Engineer: Which surface of the target does this nanobody cover?

Analyst: It covers a short helix and neighbouring strands and loops of an AraC-type arabinose-binding/dimerisation domain-containing protein from Myxococcia. All structures and outcomes here are predicted, not measured.

Engineer: The target sequence is MFDVTELDQEVRAEATFERNGYAARTLVRTADLRIVFIAMSEGSHIKEHEASETASIHVVKGHVRVGLADRAADLREGQLLVLDSGLRHDVEAAADSAFLLTLGWSK

The starting binder is QVQLQESGGGLVQAGGSLRLSCAASGSIVSRNGIDWDRQAPGKQRELVATISFNGRTRYADSVKGRFTISRDNAKNTVYLQMNSLKPEDTAVYYCNAHIMESYLSNKTYWGQGTQVTVSS

Predicted complex (target, then binder):
Amino acid sequence: MFDVTELDQEVRAEATFERNGYAARTLVRTADLRIVFIAMSEGSHIKEHEASETASIHVVKGHVRVGLADRAADLREGQLLVLDSGLRHDVEAAADSAFLLTLGWSK
Amino acid sequence: QVQLQESGGGLVQAGGSLRLSCAASGSIVSRNGIDWDRQAPGKQRELVATISFNGRTRYADSVKGRFTISRDNAKNTVYLQMNSLKPEDTAVYYCNAHIMESYLSNKTYWGQGTQVTVSS
């Protein structure tokens, strides 16, 4: 069982978070599922990348902008975005934010 | 791809000054923290200075008041201004960035290093 409030506090205390304004912690790593908790300071940016599997981004605190090739999606607390496998994106925090990333994993 | 390249090292007399540069690819400098580390012969690598994504700086006690880290976002470059240099500052100086490669992994990118030699 995970408490997102405690996770947010713990992740924000990491040296990586101070340096970059974001940090991540893997919560679930099974054969077919990955769940990652990400915390971000306002103005921080996770550079463009992709996931090899379908993913969701579920904002549990704050406001992030997910940038796609020619558009962006603004996600606020309680909102969820599904990203197709291989879709390149970046993430920018418009406020102090946290989100859960859930990633299917296939062999 | 993240690439970091140091420059500005050289030979300098004690009491002198040097400015090191760390040129980075893309927007890495403006969006991420950059560290300067150094390694003297026979010693472990040590952190010298950090500039965070939002401009906050931190320094090792051995260099406080003498070294200043700064960044120029327009040039994607981080600088280390080293004043009042001492022979014990002799080392290879490296810049590095710790970047999220995927949500599941991070990677530290290192430059090739630049030699600083301080003669007495």

Round one makes Arg31→Glu/Arg58→Thr/Tyr103→Phe in the binder. The arginines pair with target Glu92 and Glu18 respectively, while Tyr103 nestles among target Ile38, His49, Phe99 and Leu101 and hydrogen-bonds to His89. What happens?

Analyst: The combination is predicted to be severely damaging, with no reliable placement on the target. Losing two salt bridges and a hydroxyl could explain that, but their effects are inseparable.

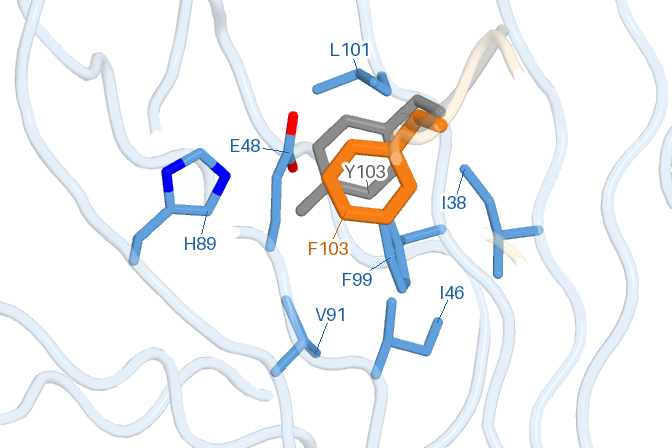
Tyr103→Phe near target Ile38, His89 and Phe99, with the old side chain gray, the new orange and target residues blue. Dashes in these pictures mark polar contacts in a single prediction; the text goes by what most predictions agree on, which may be fewer bonds.

Engineer: What about Arg31→Ala/Gly33→Tyr? Arg31 also rests against target His45, and Gly33 makes a backbone hydrogen bond with target Asn20.

Analyst: That is expected to reduce affinity. No clear binding mode emerges; tyrosine may crowd a close backbone approach.

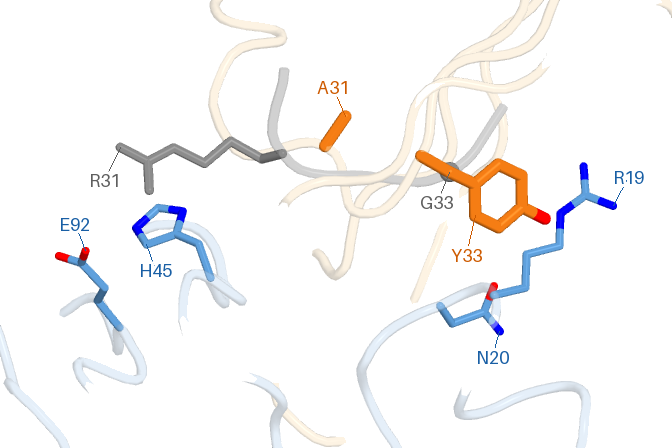
Gly33→Tyr/Arg31→Ala with target Arg19, Asn20, His45 and Glu92.

Engineer: And Ile99→Glu, where isoleucine leans on target Lys47?

Analyst: It is predicted to be tolerated, without a gain, so the starting design remains the current lead. Glutamate adds a salt bridge to Lys47, and binder Asn32 meets target Asn20. The cost of shedding water may offset the charge pairing.

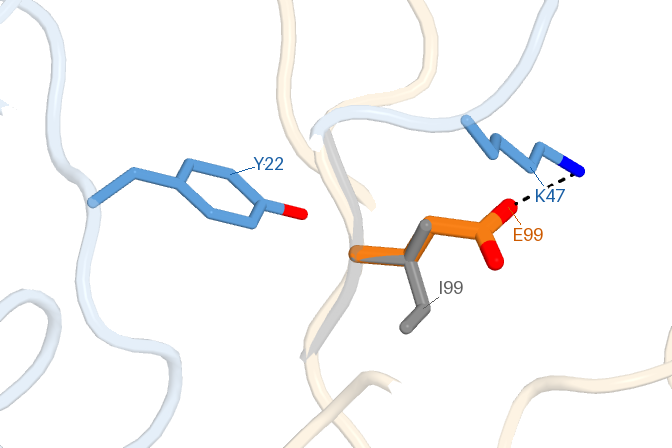
Ile99→Glu beside target Tyr22 and Lys47.

Engineer: Next is Phe53→Lys. Phenylalanine lies against target Asn20, Gly21, Ser41 and Ser44, its backbone hydrogen-bonded to that of Arg19.

Analyst: Lysine is expected to reduce affinity sharply. The complex is uncertain, but a flexible, charged chain probably replaces a flat ring poorly.

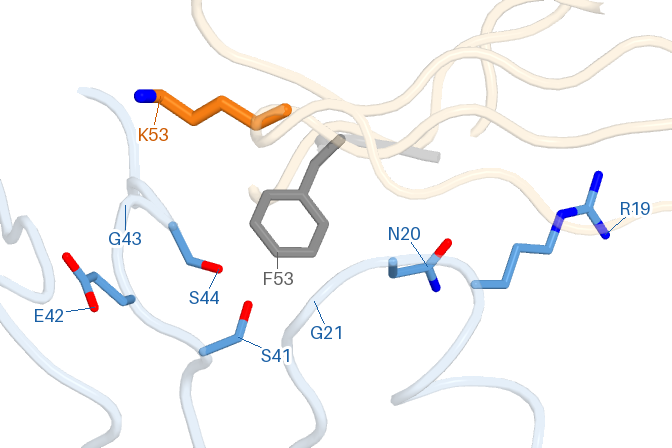
Phe53→Lys with target Asn20, Gly21 and Ser44.

Engineer: How does Phe53→Met fare on that same patch?

Analyst: It too is predicted to be very damaging, without a dependable pose. Hydrophobicity alone seems insufficient.

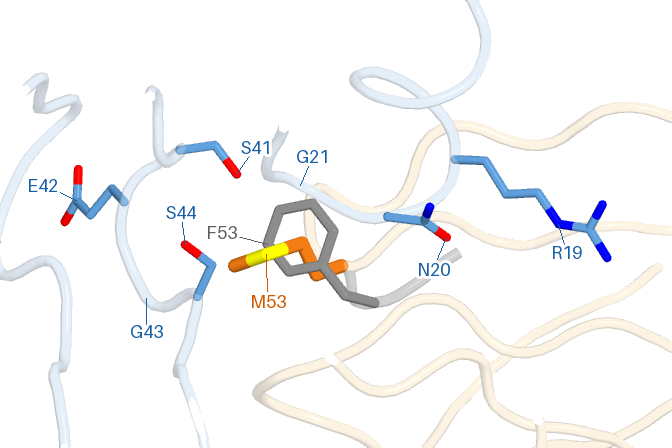
Phe53→Met with target Asn20, Gly21 and Ser41.

Engineer: Consider Arg56→Gln/Met100→His/Glu101→Asp. Arg56 pairs with target Glu18, Met100 contacts target Tyr22 and Ile46, and Glu101 grazes target His49.

Analyst: Together they are expected to reduce affinity greatly. No convincing arrangement appears; a lost salt bridge and poorer nonpolar packing are plausible causes.

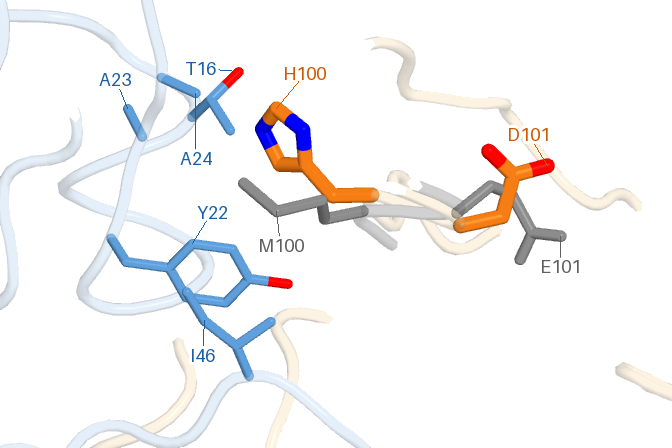
Met100→His/Glu101→Asp near target Tyr22, Ala24 and Ile46.

Engineer: What of Gly33→Pro/Arg58→Lys, at the contacts with target Asn20 and Glu18?

Analyst: This pair is predicted to be damaging, and its contacts are unresolved. Proline removes a backbone hydrogen-bond donor, while lysine keeps the charge with less reach. Either might matter.

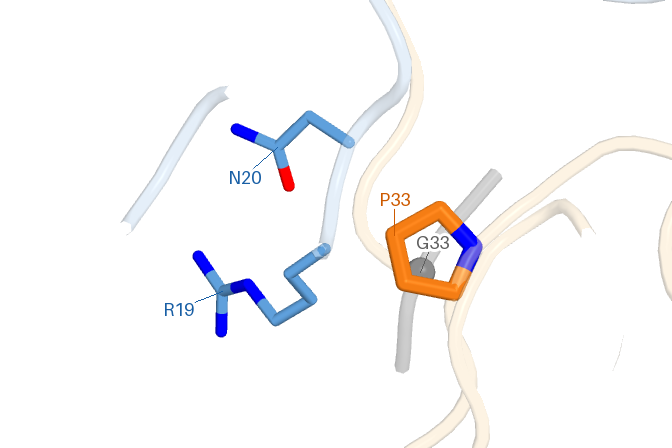
Gly33→Pro beside target Arg19 and Asn20.

Engineer: And Tyr103→Arg, in the pocket lined by target Ile38, His89 and Phe99?

Analyst: Arginine is predicted to be highly damaging. The binder cannot be placed confidently, perhaps because this largely nonpolar pocket resists a buried charge.

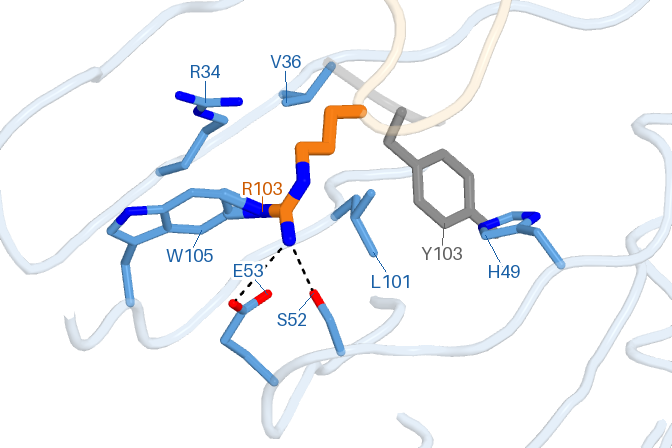
Tyr103→Arg with target Val36, His49, Leu101 and Trp105.

Engineer: Phe53→Ser/Arg56→Tyr changes the ring over target Gly21 and a partner of target Glu18. What follows?

Analyst: The mutations are expected to reduce affinity steeply, leaving no trustworthy pose. Losing the ring at 53 may suffice, given the earlier single mutations.

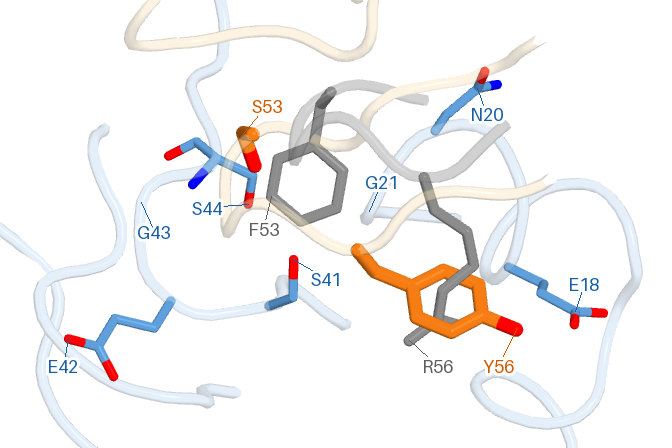
Phe53→Ser/Arg56→Tyr with target Glu18, Gly21 and Ser44.

Engineer: How about Ser52→Ala? Serine sits against target Arg19.

Analyst: Alanine is predicted to be advantageous, and this becomes the current lead. It touches the same arginine, so the contacts don't explain the gain.

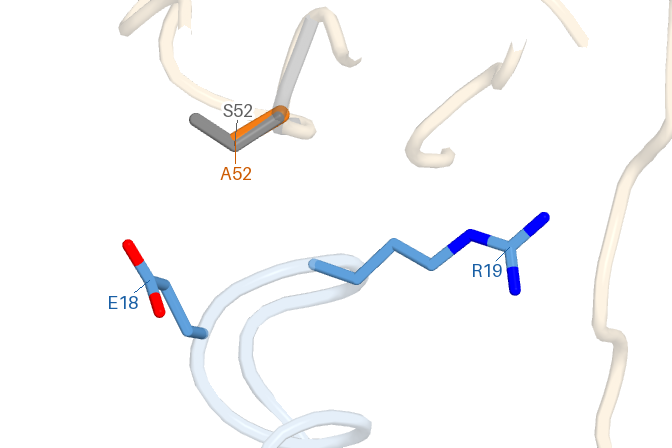
Ser52→Ala beside target Glu18 and Arg19.

Engineer: With Ala52 in place, what does Ile99→Glu do at the contact with target Lys47?

Analyst: Here it is expected to reduce affinity and is not kept. The salt bridge and the extra contact from binder Asn32 appear as before, leaving the difference unexplained.

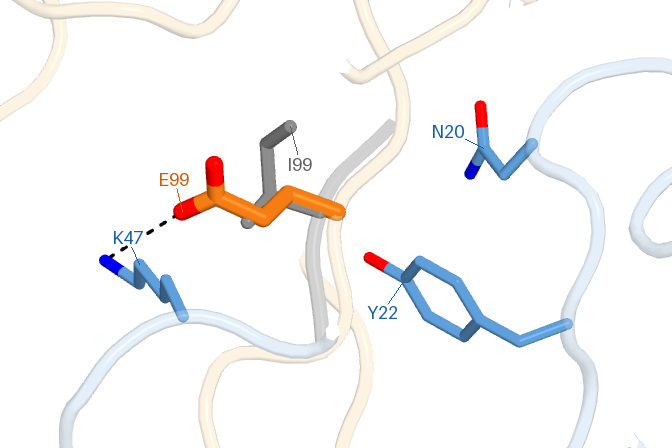
Ile99→Glu with target Asn20, Tyr22 and Lys47.

Engineer: Next comes Glu101→Arg/Tyr103→Asn/Leu104→Phe. In the current lead, Glu101 pairs with target Lys47, Tyr103 fills its pocket, and Leu104 meets target Arg34, Leu103 and Trp105.

Analyst: These are predicted to be severely damaging, with no settled binding mode. Asparagine probably underfills the pocket, and arginine may repel Lys47.

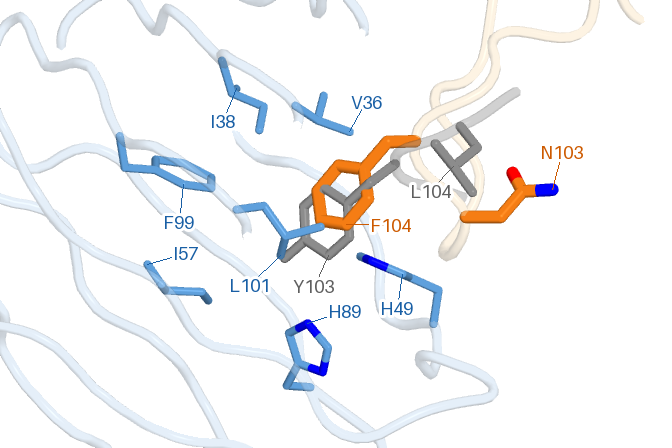
Tyr103→Asn/Leu104→Phe laid onto the earlier design's pose, near target Val36, His89 and Phe99.

Engineer: And His98→Val/Ile99→Glu? His98 makes a backbone hydrogen bond with target Asn20, and Ile99 still touches target Lys47.

Analyst: The pair is expected to enhance affinity and joins Ala52 in the current lead. Valine keeps the backbone bond, glutamate pairs with Lys47, and binder Asn32 gains packing and a hydrogen bond with Asn20. Since Glu99 alone is unfavorable in this background, valine seems to make the difference, by itself or by accommodating its neighbour.

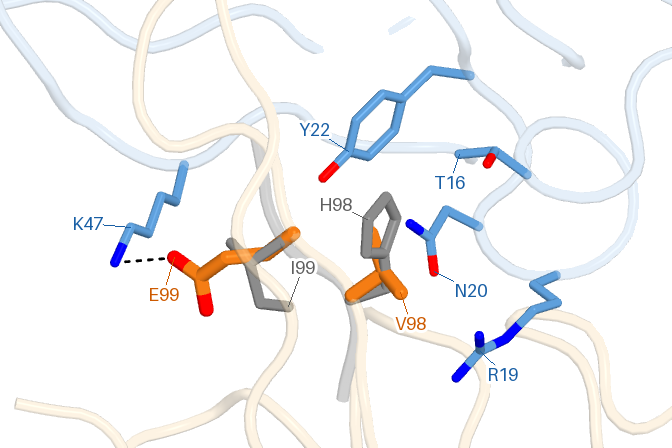
His98→Val/Ile99→Glu with target Arg19, Asn20 and Lys47.

Engineer: What about Ile34→Glu/Phe53→Leu? Ile34 brushes target Arg19, while Phe53 covers target Arg19 through Gly21 and Ser44.

Analyst: That round is predicted to be very damaging. The placement is uncertain; leucine lacks a flat face, and a charge at 34 might disturb the binder's fold.

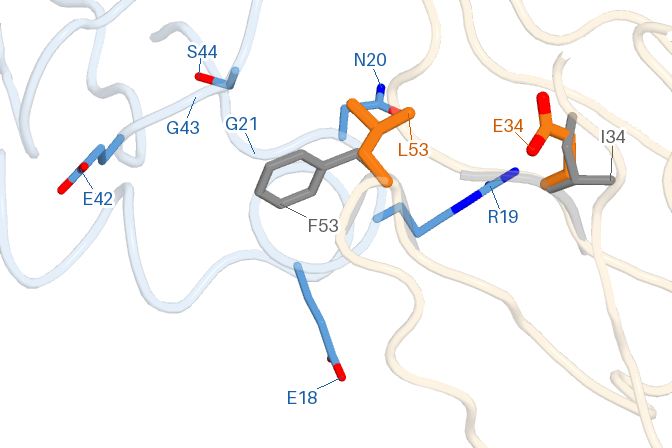
Phe53→Leu/Ile34→Glu laid onto the earlier design's pose, near target Arg19, Gly21 and Ser44.

Engineer: Take Arg31→His/Phe53→Trp/Leu104→Met. Arg31 now hydrogen-bonds to target His45, Phe53 covers the same patch, and Leu104 contacts target Arg34.

Analyst: The trio is predicted to be advantageous and enters the current lead. His31 preserves the His45 bond. Trp53 keeps phenylalanine's contacts and adds target Ser41 and Gly43. Met104 adds target Val36 and Trp105, and binder Tyr103 also reaches Val36. Broader packing probably helps, though no single mutation can take the credit.

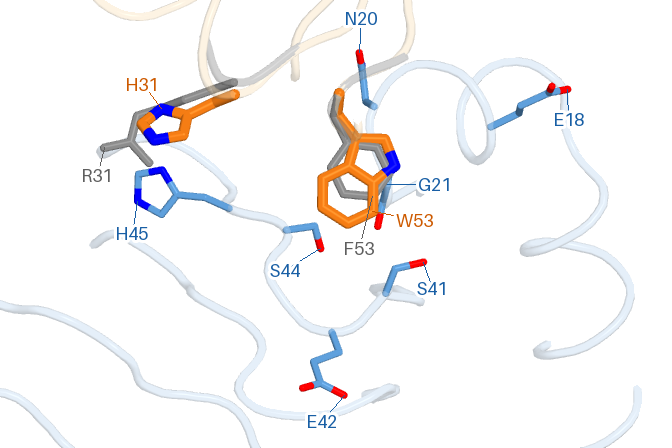
Phe53→Trp/Arg31→His with target Gly21, Ser41, Ser44 and His45.

Engineer: And Gly33→Ser/Arg56→His/Ala97→Leu? Gly33 makes backbone bonds with target Arg19 and Asn20, while Arg56 and Ala97 only skim target Glu18 and Arg19 respectively.

Analyst: They are expected to reduce affinity greatly. The binder sits differently: Ser33 bonds to target Glu48, His56 meets target Arg65 and Glu92, and Leu97 finds no consistent partner. Added bulk may prevent the close approach to the helix.

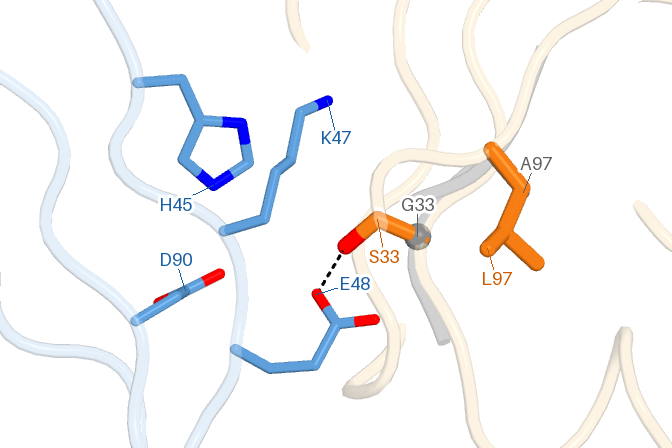
Gly33→Ser/Ala97→Leu with the old binder laid onto the new pose, near target His45, Lys47 and Glu48.

Engineer: Which design is best overall?

Analyst: The one carrying Arg31→His/Ser52→Ala/Phe53→Trp/His98→Val/Ile99→Glu/Leu104→Met. These mutations are expected to enhance affinity greatly over the start, with moderate confidence in the modelled interface.

Its sequence is QVQLQESGGGLVQAGGSLRLSCAASGSIVSHNGIDWDRQAPGKQRELVATIAWNGRTRYADSVKGRFTISRDNAKNTVYLQMNSLKPEDTAVYYCNAVEMESYMSNKTYWGQGTQVTVSS

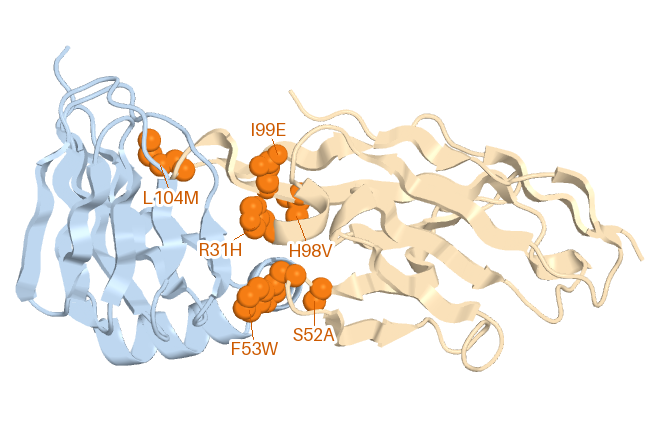
The whole final complex, with the target pale blue, the binder pale orange and side chains differing from the start as orange spheres.

Engineer: So what does this target want from a binder?

Analyst: The predictions favor two aromatic anchors: a broad ring at binder position 53, over target Gly21 and Ser44, and tyrosine at 103, in the pocket by target His89. Around target Arg19 and Asn20, they favor backbone hydrogen bonds and compact binder residues, namely Gly33, Ala52 and Val98. Binder methionines at 100 and 104 supply nonpolar packing, and His31 bonds to target His45.

Binder Asp35, Arg58 and Glu99 complement target Arg19, Glu18 and Lys47, although Glu99 features in a predicted gain only alongside Val98. The predictions argue against nonaromatic residues at 53 and 103. Replacing Gly33 or Arg58 also looks risky, though that evidence comes only from combined mutations.